Interviewer: How does an antibody grip a surface where exposed aromatic rings sit among lysines and an aspartate? That is the problem at this site on an ACB domain-containing protein.

The target: MVSAEFTAKADAVQNLTTKPSDDELLKLYGLYKQATVGDVNTDRPSAFDFKGKYKWDAWKALEGKSQEDAEAEYIEFASSLIEKYN

The starting Fv: VH: QVQLVQSGAEVKKPGSSVKVSCKASGYTFKDYIEHWVRQAPGQGLEWMGEILLKFGAADYNQRFKGRVTITADESTSTAYMELSSLRSEDTAVYYCARSLTILAYALAIWGQGTLVTVSS VL: DIVMTQTPLSLSVTPGQPASISCRSSQSLEDDFGNIDLHWYLQKPGQSPQLLIYEMKYLHSGVPDRFSGSGSGTDFTLKISRVEAEDVGVYYCMQDTGSPYTFGQGTKLEIK

Predicted structure:
């Protein structure tokens, strides 16, 4: 499904020495899930799972985007963050 | 300046309740998780619970279930921790603390602590 | 509950020498993002705890770069490359992977 380039970018982002902002991380998460799974297929997390709600909302916002488009956008955005944060 | 300022020390009798306040300033209060951590004399740190106003929810360490209630008031940017049915082993310093960011739960900002002494 | 075990519980160090504190969790602390939900705090005598390192490896703002963190999913190390007098206090590791969030027992660092 996802390319070797997608996997390489995901690994590189995890190894950044400066942590991206919350908004950048949520965008990465949403695109990652849309690329690997497609549209949201779970219910919104319970009241007590605060981080899960933020993550799910970021994924939900991409509903309708194709997995191919999400993969391309992930690679582009991850590449920009790698350049920004070295 | 981001800071958390707690209410003053309390001396309580067994069986009573205590409510500690934690006033926040310098950030958007509803967006961050406020935590409560306690420390008995000479002991380590114990997480009690958390609240996030944005989602209208609190979560608790189950060892305190039924005795601890965490609330918050957005209009005053103040969190509260109430511990009921106090026992002598509840004697501790009670800290409020805020998460580092909205996604990173590390406790970056700490209040000064509130000593609660429970004695008969 | 996730159990956090620190070693040693007490450490006496000559100024200028390195120090190393170990923390082990009873289960993996890796989250869905691949981050390690392990944090280090210092409580100096008479003070509130202060954050040193978050998510295993990120240095909190204002913390000297002689502090560093490393590890894997269950085994973590805090290192001080050259101990200074201001480093005296109790060091705690903490996890927020699962509720209840839990701390290690603490490691007291002293200057000898």
């Amino acid at each position: 499904m996802v390319s070797a380039e997608f996997t390489a970018k995901a690994d590189a982002v995890q190894n950044l020495t400066t942590k991206p902002s919350d908004d950048e991380l949520l965008k990465l998460y949403g695109l990652y899930k849309q690329a690997t799974v497609g549209d949201v297929n779970t219910d919104r997390p319970s009241a007590f799972d605060f981080k899960g709600k933020y993550k799910w909302d970021a994924w939900k916002a991409l509903e309708g985007k194709s997995q191919e488009d999400a993969e391309a956008e992930y690679i582009e955005f991850a590449s920009s963050l790698i350049e920004k944060y070295n | 300046q981001v800071q958390l300022v707690q209410s003053g020390a309390e001396v309580k009798k067994p069986g009573s309740s205590v409510k500690v306040s934690c006033k926040a300033s310098g950030y958007t209060f509803k967006d961050y998780i406020e935590h409560w951590v306690r420390q008995a004399p000479g002991q380590g740190l114990e997480w009690m619970g958390e609240i996030l106003l944005k989602f209208g929810a609190a979560d608790y360490n189950q060892r305190f279930k039924g005795r601890v209630t965490i609330t918050a008031d957005e209009s005053t940017s103040t969190a509260y921790m109430e511990l009921s049915s106090l026992r002598s082993e509840d004697t501790a310093v009670y800290y409020c603390a805020r998460s580092l960011t909205i996604l990173a739960y590390a406790l970056a900002i700490w209040g000064q602590g509130t000593l609660v002494t429970v004695s008969s | 509950d996730i159990v956090m075990t620190q070693t040693p519980l007490s450490l006496s160090v000559t100024p200028g020498q390195p120090a190393s504190i170990s923390c082990r969790s009873s289960q993996s602390l890796e989250d869905d993002f691949g981050n390690i939900d392990l944090h280090w705090y210092l409580q100096k005598p008479g003070q509130s705890p202060q954050l040193l390192i978050y998510e295993m490896k990120y240095l909190h703002s204002g913390v000297p770069d002689r502090f560093s963190g490393s590890g894997s999913g269950t085994d973590f190390t805090l290192k001080i490359s050259r101990v200074e007098a201001e480093d005296v206090g109790v060091y705690y590791c903490m996890q927020d992977t699962g509720s209840p969030y839990t701390f290690g027992q603490g490691t007291k660092l002293e200057i000898k």

Designer: Every structure and binding effect here is computed, not measured. Numbering is sequential along each chain. Antibody residues are labelled heavy or light; all others are the target's.

Interviewer: Heavy Ile33 and Ala57 touch Phe50, and heavy Leu103 meets Asp22, Leu26 and Tyr54. Predict the consequence of heavy Ile33→Arg/Ala57→Met/Leu103→Thr.

Designer: Much weaker predicted engagement, so the starting design remains the parent. No reliable bound arrangement emerges to show which substitution is responsible.

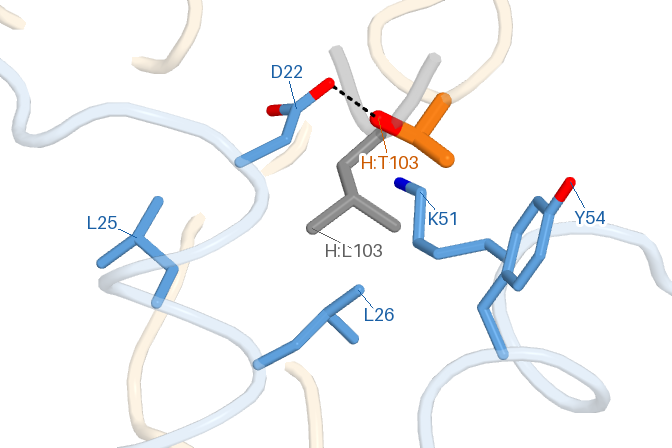
Heavy Leu103→Thr, old side chain gray and new orange, with target Asp22, Leu26 and Tyr54 in blue. Throughout, dashed lines are the polar contacts of just the one model drawn; the discussion ignores those that don't recur across predictions.

Interviewer: Heavy Phe55 contacts Phe50, Lys53 and Tyr54, light Asp31 has no steady partner, and light Glu55 pairs with Lys19. What's the outcome of heavy Phe55→Tyr/light Asp31→Gly/light Glu55→Ala?

Designer: No meaningful shift is predicted. Tyrosine keeps the ring's contacts and alanine still touches Lys19, suggesting that salt bridge is dispensable.

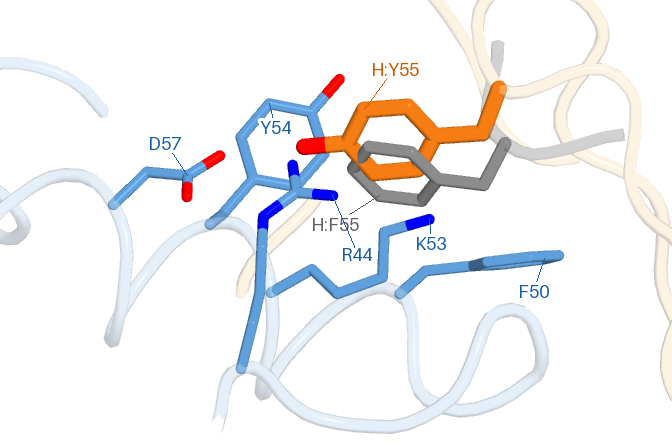
Heavy Phe55→Tyr beside target Phe50, Lys53 and Tyr54.

Interviewer: Heavy Leu52 rests on Phe50, heavy Lys54 grazes target Tyr54, and light Tyr54 grazes Lys19. Your estimate for heavy Leu52→Trp/heavy Lys54→Trp/light Tyr54→Gln?

Designer: It weakens binding greatly, by this estimate. Two tryptophans might crowd the loop, but there is no dependable structure to confirm that.

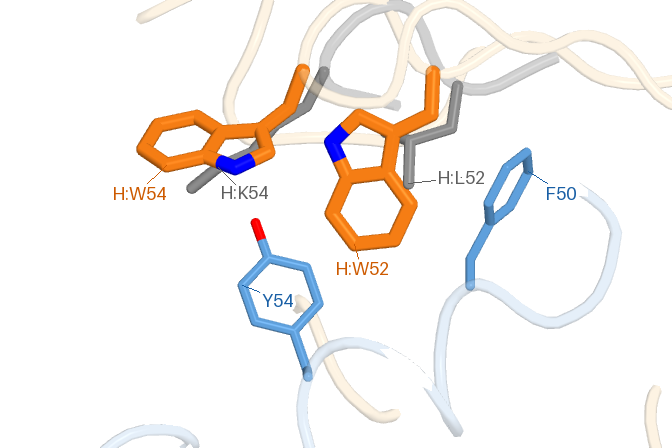
Heavy Leu52→Trp/Lys54→Trp near target Phe50 and Tyr54.

Interviewer: Heavy Leu103's backbone hydrogen-bonds to Asp22, and heavy Tyr105 to Lys51's backbone. What happens with heavy Leu103→His/Tyr105→Trp?

Designer: Predicted binding falls sharply. Histidine keeps leucine's contacts, but tryptophan lies against Phe50 and Lys51 without tyrosine's hydrogen bond, and heavy Ile102 loses its bond to Asp22. The larger rings may fit poorly.

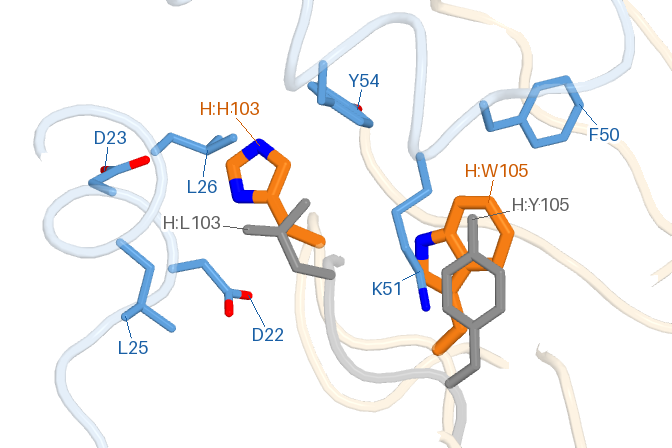
Heavy Leu103→His/Tyr105→Trp with target Asp22, Phe50 and Lys51.

Interviewer: Heavy Asp59 touches Phe48, and light Phe33 touches Tyr29 and Lys55. Does heavy Asp59→Met/light Phe33→Leu bind more tightly than the parent?

Designer: No, modelled binding is essentially unchanged. Methionine keeps Phe48, while leucine meets Tyr29 and Tyr32 and bonds to Gln14 through its backbone, perhaps an even trade.

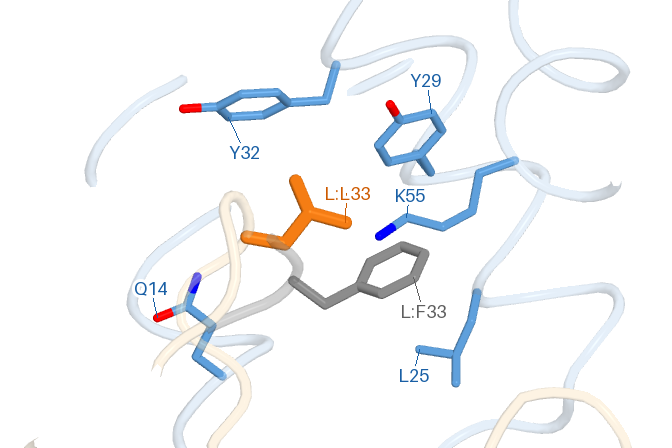
Light Phe33→Leu among target Gln14, Tyr29, Tyr32 and Lys55.

Interviewer: Heavy Tyr105 holds Lys51, and light Tyr58 covers Thr17 and Lys19. Predict the effect of heavy Tyr105→Met/light Tyr58→Asp.

Designer: Weaker engagement is expected. Neither replacement keeps a steady contact, so at least one ring probably supplies useful packing.

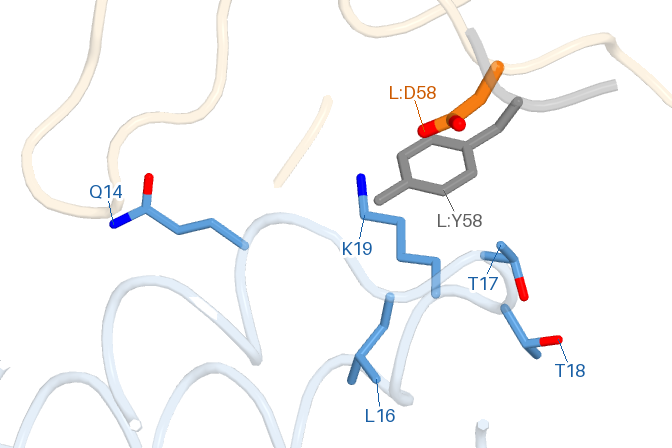
Light Tyr58→Asp near target Thr17 and Lys19.

Interviewer: Heavy Thr101 and Leu103 both hydrogen-bond to Asp22, while light Asp31 is unengaged. What comes of heavy Thr101→Leu/heavy Leu103→Asp/light Asp31→Ser?

Designer: A large predicted reduction, with no trustworthy placement on the target. Removing a hydroxyl and adding negative charge beside Asp22 is plausibly unfavorable.

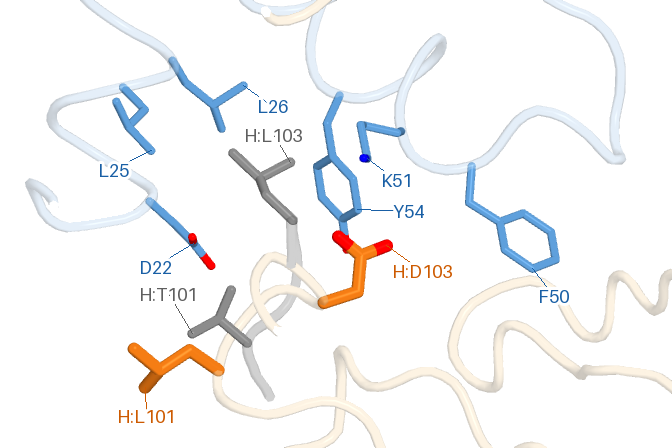
Heavy Thr101→Leu/Leu103→Asp overlaid on the parent's pose, near target Asp22 and Leu26.

Interviewer: Heavy Ala104 brushes Lys19, and light Phe33 lies against Tyr29 and Lys55. Does heavy Ala104→Val/light Phe33→Asp strengthen, weaken or preserve binding?

Designer: Strengthens it, by this estimate, and this variant becomes the parent. Valine packs against Lys19, aspartate forms a salt bridge with Lys55, and heavy Leu103 reaches Leu25. Better packing, charge pairing or both could explain it.

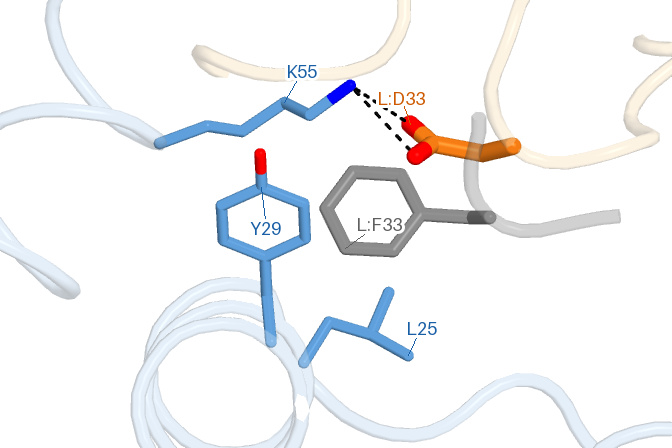
Light Phe33→Asp beside target Tyr29 and Lys55.

Interviewer: Heavy Leu52 and Phe55 share Phe50, and light Glu55 pairs with Lys19. What happens with heavy Leu52→Lys/heavy Phe55→Asp/light Glu55→Gln?

Designer: Computed binding goes down. Lysine reaches Phe50 and Tyr54, but aspartate and glutamine hold nothing steadily. Losing the aromatic ring is the likelier cost.

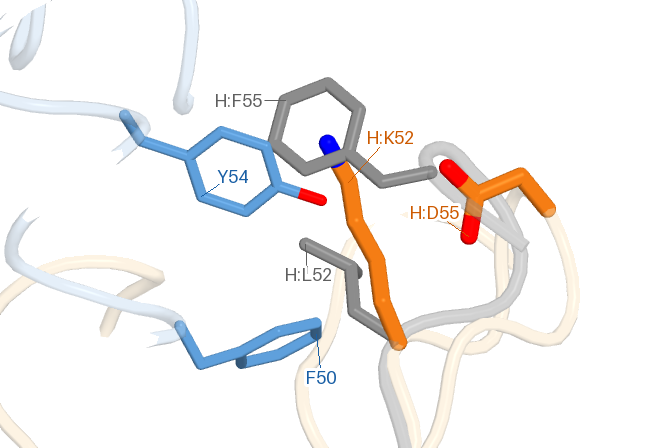
Heavy Leu52→Lys/Phe55→Asp near target Phe50 and Tyr54, with the parent overlaid on the new pose.

Interviewer: Heavy Lys54 and Ile102 touch target Tyr54, the isoleucine also bonds to Asp22, and light Asn35 skims Lys19. Is heavy Lys54→Gly/heavy Ile102→Val/light Asn35→Leu tighter?

Designer: No, predicted binding is about the same. Glycine loses contact, valine keeps only Tyr54, and leucine skims the surface. A new salt bridge from light Asp31 to Lys55 may compensate.

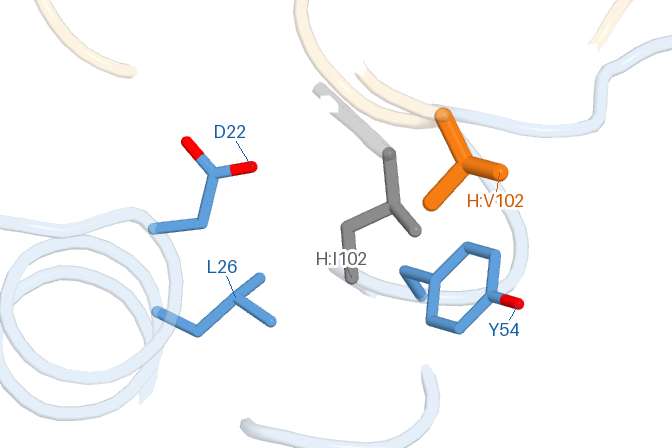
Heavy Ile102→Val with target Asp22, Leu26 and Tyr54.

Interviewer: Heavy Ala58 just reaches Phe48, as light Asp31 does Lys51. Your prediction for heavy Ala58→Val/light Asp31→Tyr?

Designer: Weaker modelled engagement. Tyrosine gains Lys51 and Lys55, but heavy Leu103 loses Leu25 and its backbone hydrogen bonds. The previous variant tolerates those same losses, so the contacts leave this unexplained.

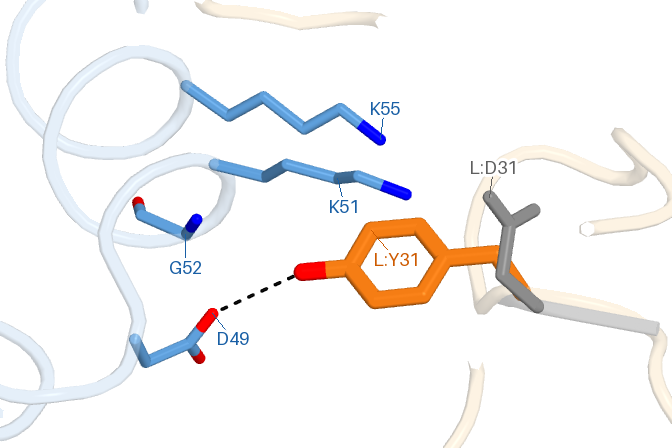
Light Asp31→Tyr beside target Lys51 and Lys55.

Interviewer: Heavy Glu50 touches Phe50, heavy Leu103 meets Asp22, Leu25 and Leu26, and light Asp33 pairs with Lys55. What's the outcome of heavy Glu50→Asp/heavy Leu103→Gln/light Asp33→Glu?

Designer: A predicted reduction. The salt bridge survives, but glutamine leaves both target leucines and the shorter aspartate hardly reaches Phe50. Lost nonpolar contact may be the cause.

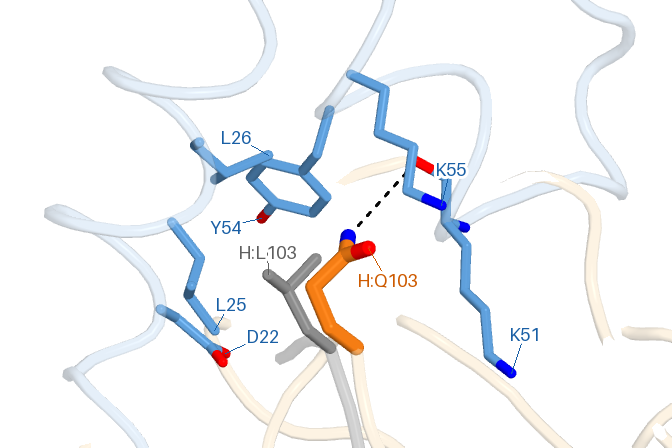
Heavy Leu103→Gln among target Asp22, Leu25, Leu26 and Lys51.

Interviewer: Heavy Glu50 and Phe55 both lean on target Phe50. Your estimate for heavy Glu50→Leu/Phe55→Asn?

Designer: It weakens predicted binding considerably. Leucine retains Phe50, but asparagine merely brushes Lys53, and two backbone bonds to Asp22 disappear. A small amide probably cannot replace the ring's broad face.

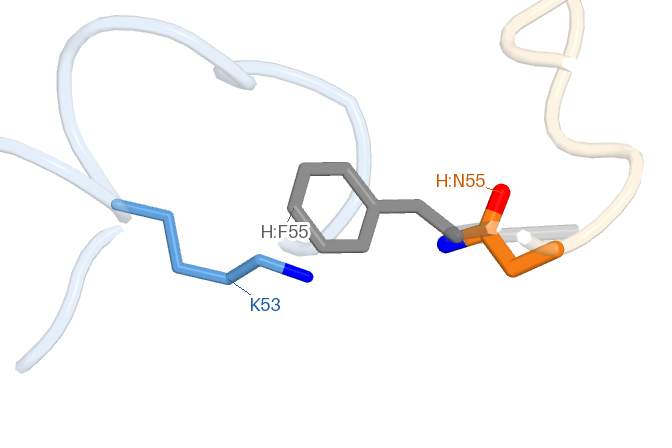
Heavy Phe55→Asn near target Lys53, with the parent overlaid on the new pose.

Interviewer: Heavy Ile102 contacts Asp22 and Tyr54, while heavy Leu103 sits against Leu25 and Leu26. What happens with heavy Ile102→Asn/Leu103→Ala?

Designer: Computed binding drops steeply. Asparagine adds a hydrogen bond to Tyr54, but alanine only grazes Asp22 and Lys51, apparently too short for the leucine patch.

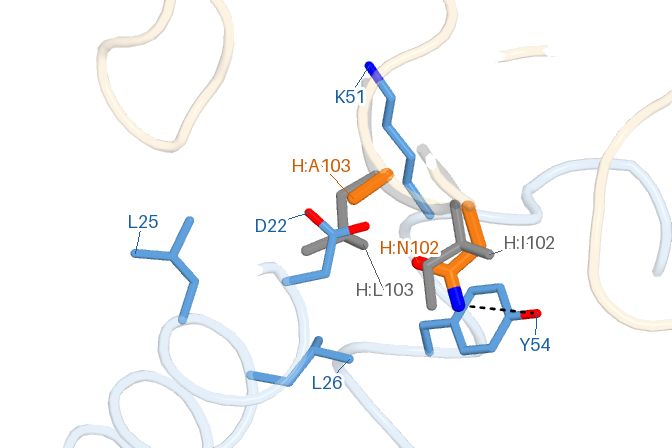
Heavy Ile102→Asn/Leu103→Ala with target Asp22, Leu25, Leu26 and Tyr54.

Interviewer: Heavy Leu52 touches Phe50, while light Glu55 and Tyr58 engage Lys19. Is heavy Leu52→Tyr/light Glu55→Trp/light Tyr58→Phe tighter than the parent?

Designer: Yes, it is predicted to bind more tightly, and it becomes the parent. Tyrosine keeps Phe50 and hydrogen-bonds to target Tyr54, tryptophan covers Lys19 and Leu25, and phenylalanine spans Thr17 to Lys19. Rings may suit the lysine's hydrocarbon stem, though no substitution earns the credit alone.

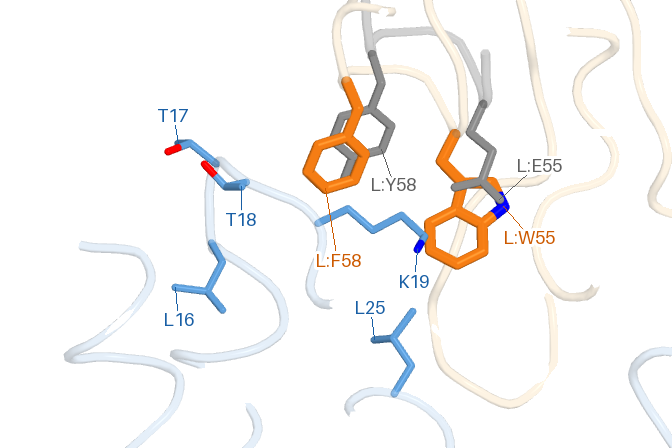
Light Glu55→Trp/Tyr58→Phe beside target Thr17, Thr18, Lys19 and Leu25.

Interviewer: Heavy Glu34 has no steady contact, and heavy Ile102 now touches just target Tyr54. Predict the consequence of heavy Glu34→His/Ile102→Ala.

Designer: No real change is expected. Histidine stays unengaged and alanine still reaches Tyr54, so bulk there seems unnecessary.

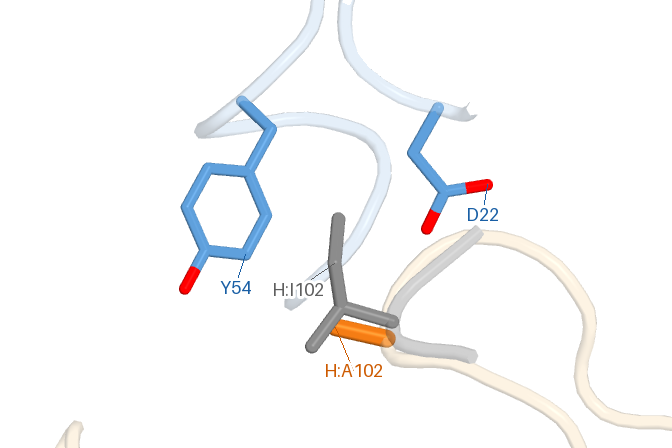
Heavy Ile102→Ala near target Asp22 and Tyr54.

Interviewer: Heavy Phe55 spans Phe50, Lys53 and Tyr54, and heavy Ala58 brushes Phe48. What's the outcome of heavy Phe55→Gln/Ala58→Phe?

Designer: A large computed reduction. Glutamine hydrogen-bonds to Lys53 and the new phenylalanine only skims Phe48 and Phe50, which seemingly cannot repay the lost packing.

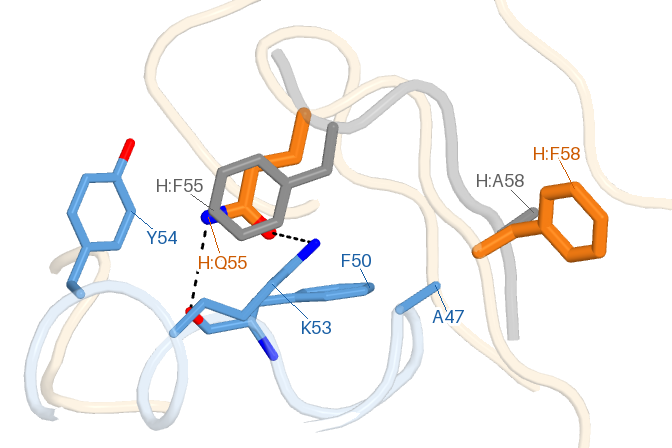
Heavy Phe55→Gln/Ala58→Phe with target Ala47, Phe50, Lys53 and Tyr54.

Interviewer: Which design comes out best overall?

Designer: The one carrying heavy Leu52→Tyr/Ala104→Val and light Phe33→Asp/Glu55→Trp/Tyr58→Phe. It is predicted to bind far better than the start, with moderate confidence in its interface.

Its sequence: VH: QVQLVQSGAEVKKPGSSVKVSCKASGYTFKDYIEHWVRQAPGQGLEWMGEIYLKFGAADYNQRFKGRVTITADESTSTAYMELSSLRSEDTAVYYCARSLTILVYALAIWGQGTLVTVSS VL: DIVMTQTPLSLSVTPGQPASISCRSSQSLEDDDGNIDLHWYLQKPGQSPQLLIYWMKFLHSGVPDRFSGSGSGTDFTLKISRVEAEDVGVYYCMQDTGSPYTFGQGTKLEIK

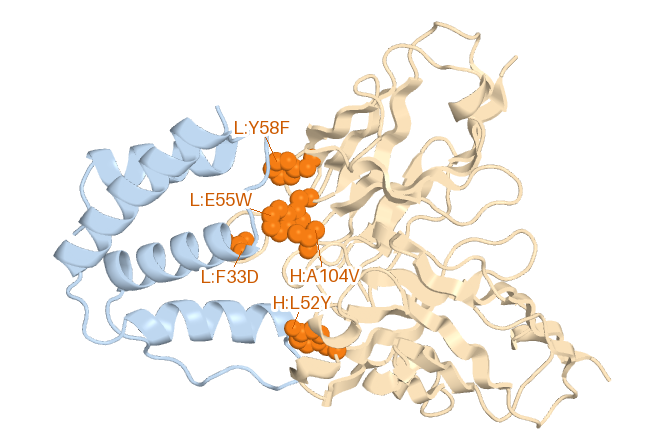
The whole final complex, target pale blue and binder pale orange, with side chains that differ from the start as orange spheres.

Interviewer: What does this target want from a binder?

Designer: The predictions favor aromatic rings at heavy 52 and 55 against Phe50 and Tyr54, leucine at heavy 103 against Leu25 and Leu26, and hydrogen bonds from heavy Thr101 to Asp22 and heavy Tyr105 to Lys51's backbone. They treat the lysines differently: Lys19 takes packing from heavy Val104, light Trp55 and light Phe58, whereas Lys51 and Lys55 pair with light-chain aspartates, including light Asp33 at Lys55.

Heavy 102 tolerates smaller nonpolar residues. The predictions disfavor non-aromatic polar residues at heavy 55, small or polar ones at heavy 103, and replacing heavy Tyr105. Because every variant combines substitutions, each preference remains an inference.